# Reading a minibinder interface on dihydrofolate reductase

The target, dihydrofolate reductase from Bacillota: MSISADLRRFRQLTEGRVVILGRKTLETFPGGRPLKNRTNIILTTNPDFHAVGAVAIHSEQALFELLRQYPRESLCVIGGASVYRLLLPYCDTARVTKTLTTVPADAFFPDLDAMESWRVCAQSEIFEENGLRFRYDDYVNLTPRSF

The starting minibinder, 94 residues long: MSPEERERAYREMVAYANRGLDSLKAFMAENPDPEGIQLFGYAAYRVFRAVAEFTPDRELKERAFAQGREDFVRKFGTKYLDLLDEAIREVLAQ

The site includes a target helix bearing I3, S4, L7, R8, F10 and R11, and a mostly looped stretch from target E27 to R38. Binder helix 1 lies against the former, helix 4 meets the latter, and helix 2 reaches both. All structures and binding effects here, however reasonable, are computed rather than measured.

Each trial mutates the binder and is compared with the incumbent, the best design so far.

## Around the target's N-terminal helix and K36

In trial 1, P34Y is predicted to bind far worse. Binder P34 sits at the start of helix 2 and rests against target K36. Proline suits a helix's first turn, and tyrosine may both loosen that turn and crowd the interface. The variant cannot be placed reliably on the target, so this remains an inference.

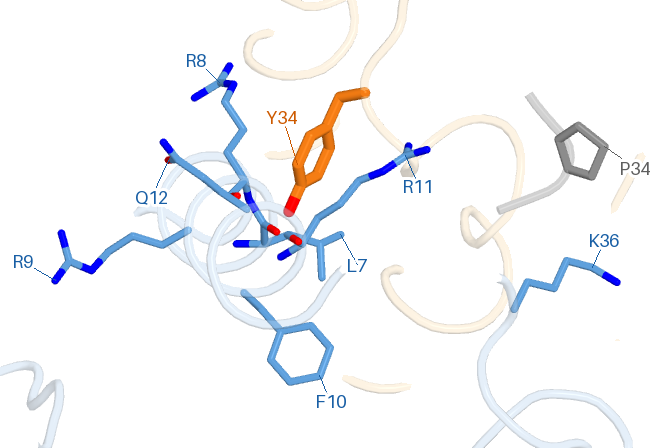
P34Y is overlaid on the earlier pose, with the old side chain gray, the new one orange, and target residues including R11 and K36 blue. Here and below, any dashes link polar atoms that lie close in one sampled model; the description keeps to bonds found in a majority of the models.

Trial 2 combines S23Y and L39N, and predicted affinity falls sharply. Binder S23, in helix 1, hydrogen-bonds to the backbone of target I3 and S4, while binder L39, in helix 2, lies against target F10 and R11. No dependable pose emerges. Tyrosine may be too large for the first site, or asparagine too polar for the second.

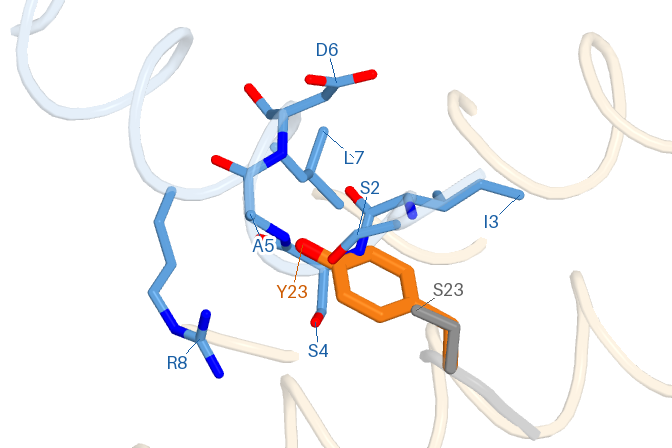
S23Y is overlaid on the earlier pose beside target S2 through R8.

In trial 3, E35D is predicted to weaken binding. Binder E35, in helix 2, forms salt bridges with target R11 and R38 and a hydrogen bond with target N37. Aspartate keeps the charge but is one methylene shorter, so reach probably matters, although its new contacts are uncertain.

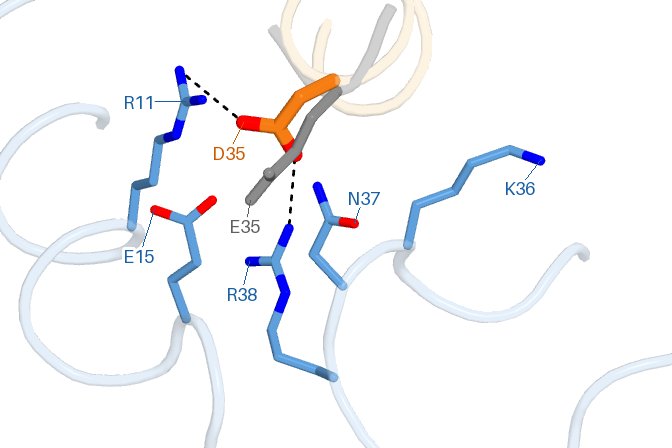
E35D appears among target R11, E15, K36, N37 and R38.

Trial 4, F40M, is predicted to bind worse. Binder F40, in helix 2, has no persistent target contact, and the variant's placement is unclear, so contacts do not explain the loss. The ring may support the binder's own fold.

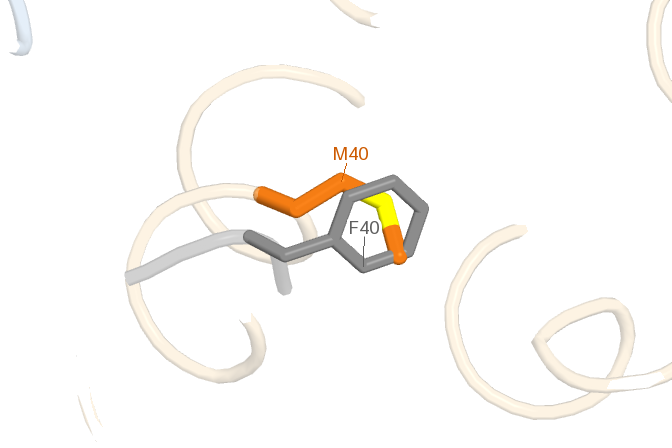
F40M is shown with no target residue near enough to draw.

Trial 5 pairs E30M with P34A and is predicted to weaken binding greatly. Methionine cannot keep the salt bridge from binder E30, in helix 1, to target R8. Alanine removes the proline ring beside target K36. The variant has no trustworthy pose, and the two effects cannot be separated.

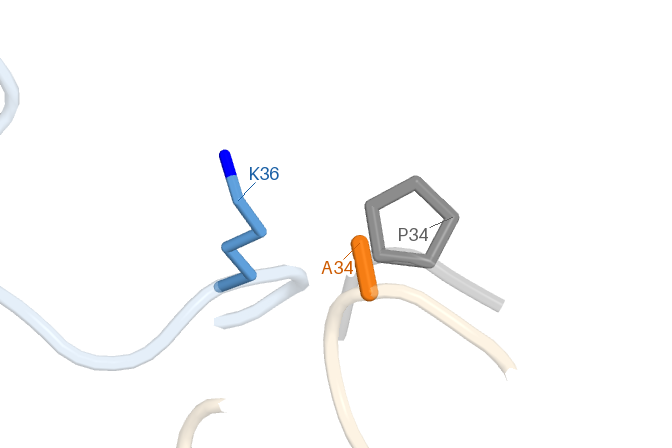
P34A is shown next to target K36.

With F27Y and G41Y in trial 6, predicted affinity falls steeply. Binder F27, in helix 1, nestles among target S4, L7 and R8, and binder G41, in helix 2, just brushes target P30. The added hydroxyl may fit poorly, or a ring may find no room where glycine sits. The new arrangement is too uncertain to decide.

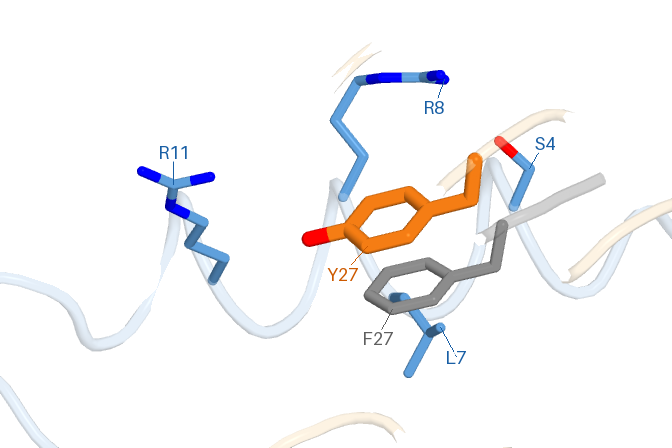
F27Y is shown with target S4, L7, R8 and R11.

## Along the target loop from F29 to R38

Trial 7, L39D with E86W, is predicted to bind much worse. Binder E86, in helix 4, lies against target P30 and hydrogen-bonds to the backbone of target G31. Tryptophan removes that carboxylate, while aspartate puts a charge where leucine covers target F10. Either could be costly, but no reliable pose shows how.

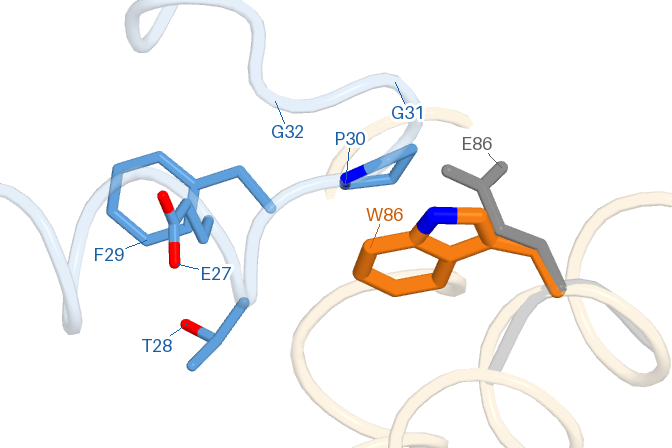
E86W is overlaid on the earlier pose beside target E27 through G32.

In trial 8, L24V and E86L together lower predicted affinity. Valine shortens the helix 1 side chain that meets target I3, and leucine's side chain cannot hydrogen-bond to target G31. With the pose unresolved, both remain possible causes.

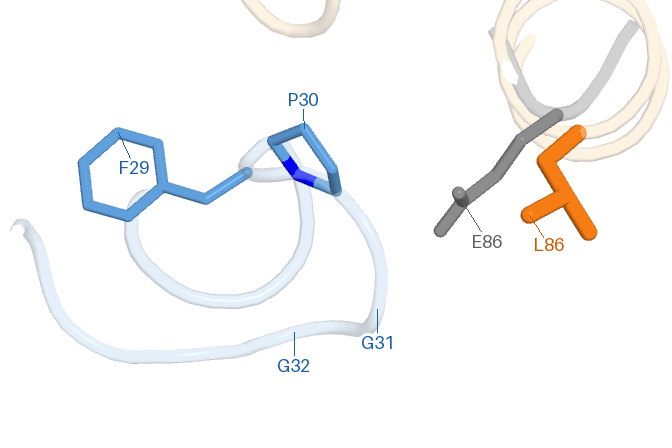
E86L is overlaid on the earlier pose near target F29, P30, G31 and G32.

Trial 9, E35Y, is predicted to weaken binding severely. Its new contacts are unknown, but neutral tyrosine cannot replace the salt bridges to target R11 and R38. Taken with E35D, this suggests that the position needs both glutamate's charge and its length.

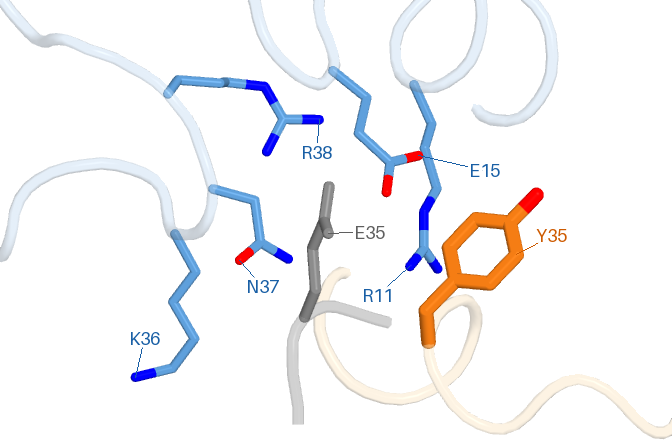
E35Y is overlaid on the earlier pose among target R11, E15, K36, N37 and R38.

In trial 10, L83I leaves predicted affinity about level and is not kept. Like leucine, isoleucine at this helix 4 position meets target P30. Elsewhere, binder S23 loses its backbone hydrogen bond to target S4, and binder E35 and Q38 lose their packing with target K36 and P30, respectively, at no evident cost.

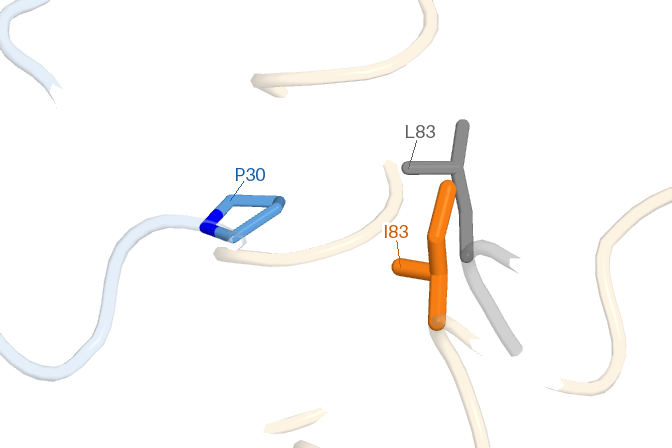
L83I is shown against target P30.

Trial 11, L83M, is predicted to bind worse. The variant has no well-defined pose. Since leucine and isoleucine both serve, target P30 may favor a compact, branched neighbor over flexible methionine. The starting design is still the incumbent.

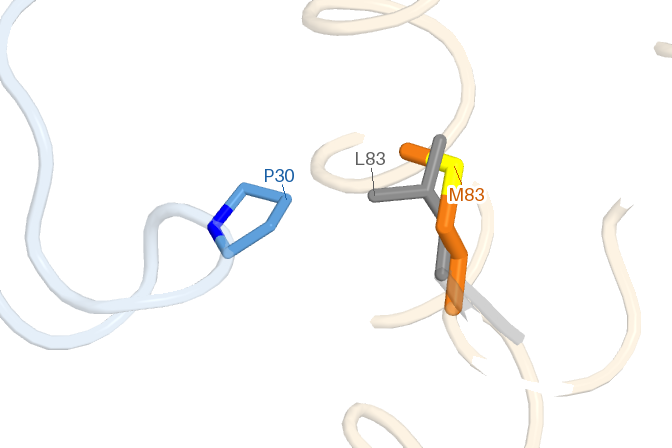
L83M is shown beside target P30.

In trial 12, E90K is predicted to bind far better and becomes the incumbent. Binder E90, in helix 4, only grazes target E27, whereas lysine hydrogen-bonds to the backbone of target E27 and F29. Its ammonium group probably suits carbonyls exposed where the target helix ends, and the charge reversal may also relieve repulsion from target E27. Elsewhere, binder R49 gains contact with target F108, and binder S23 loses its backbone hydrogen bond to target S4.

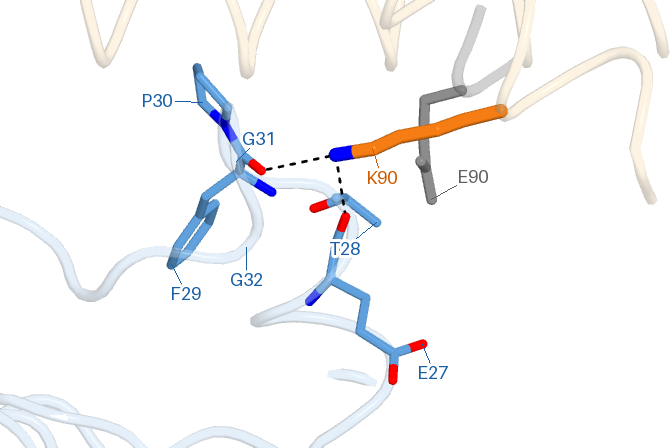
E90K is shown with target E27, T28, F29, P30, G31 and G32.

## The target face bearing I3, L7 and R8

Trial 13 adds E30D and A43G, and predicted affinity rises. Aspartate keeps the salt bridge to target R8. Binder A43, in helix 2, rests on target L7, whereas glycine only skims target I3 and L7. Losing the methyl may let neighbors settle differently: binder Y42 now meets target L7, and binder R46 meets target I3 and forms a salt bridge with target D6.

In exchange, binder R19, L39 and R46 lose contacts with target L132, L7 and D106, respectively. This trial alone cannot apportion the gain. Both mutations join E90K in the incumbent.

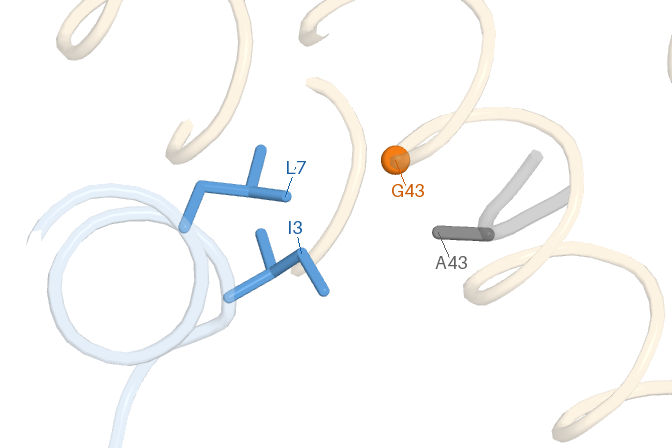
A43G is shown beside target I3 and L7.

Trial 14, Y16L with G20A in helix 1, is predicted to bind about equally well, and neither mutation is kept. Binder position 16 gives up a faint contact with target L132, and position 20 stays at the fringe of target I3. Binder V47 also loses contact with target I3. Both mutated positions seem peripheral.

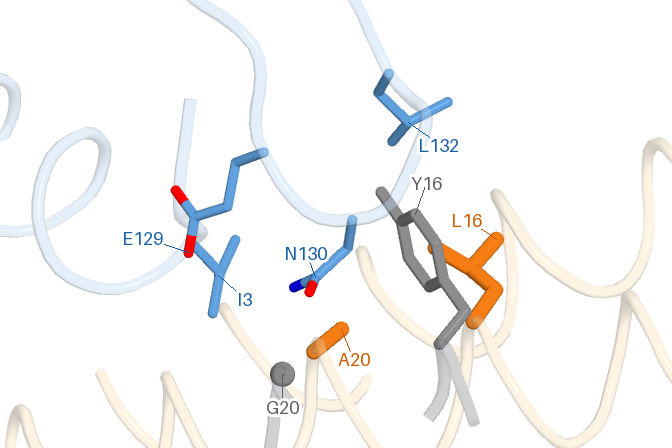
Y16L and G20A appear with target I3, E129, N130 and L132.

In trial 15, D30E makes little difference to predicted affinity, so the incumbent keeps aspartate. The restored glutamate has only slight contact with target R8, while binder S23 gains a hydrogen bond to target S4. Because either acid serves, A43G is the likelier source of the gain in trial 13.

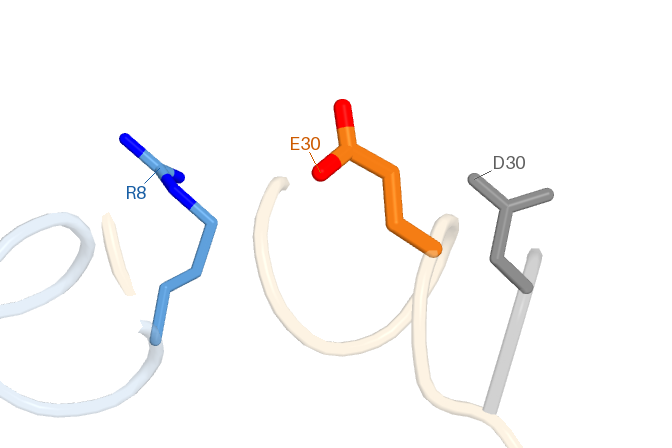
D30E is shown with target R8.

Trial 16 pairs S23F with F27Y and is predicted to bind far worse. Binder position 23 trades its hydrogen bond to target S4 for packing with target S2, E129, N130 and L132. Binder position 27 keeps target L7 but loses target S4 and R8. Binder R46 leaves target I3, while binder R49 and F54 reach target F108 and P104, respectively. The new contacts apparently cannot repay a looser hold on the target helix, though neither mutation is tested alone.

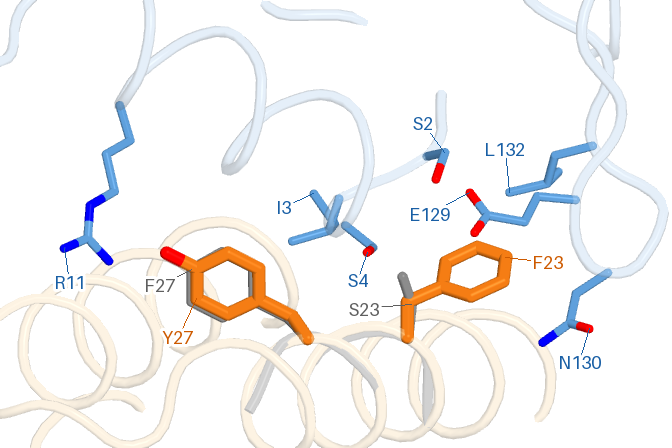
S23F and F27Y are shown with the old binder overlaid on the new pose, near target S2, S4, E129, N130 and L132.

## What the target wants from a binder

The best design comes from trial 13, carries E30D, A43G and E90K, and is predicted to bind far better than the start, with a confidently modelled interface.

Its sequence: MSPEERERAYREMVAYANRGLDSLKAFMADNPDPEGIQLFGYGAYRVFRAVAEFTPDRELKERAFAQGREDFVRKFGTKYLDLLDEAIRKVLAQ

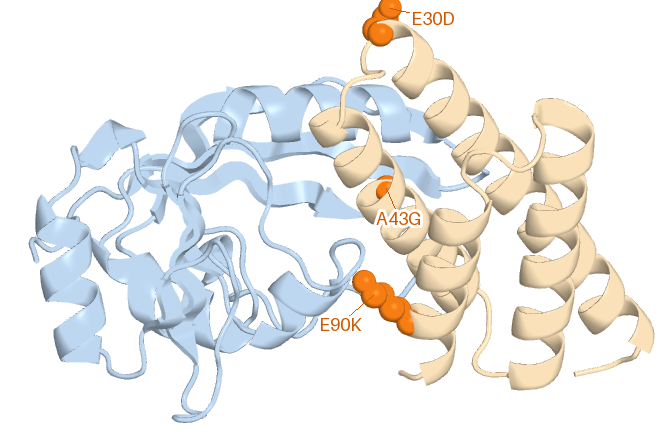
The final complex shows the target in pale blue, the binder in pale orange, and side chains that differ from the start as orange spheres.

The predictions favor glutamate at binder position 35, spanning target R11 and R38, and lysine at 90, reaching the backbone of target E27 and F29. They also favor proline at binder position 34, phenylalanine at 40, leucine or isoleucine at 83, and probably glycine at 43. Either acid serves at 30.

Evidence from paired mutations more tentatively supports a small hydrogen-bonding residue at binder position 23, nonpolar side chains at 24, 27 and 39, and glutamate at 86. Binder N31, D33, Q38, Y42, Y45 and R46 also line the modelled interface but are untested.

The predictions argue against shortening or neutralizing binder E35, and against methionine at 40 or 83. They also caution against large rings in place of binder S23, P34 or G41, and against polar replacements for binder L39 over target F10.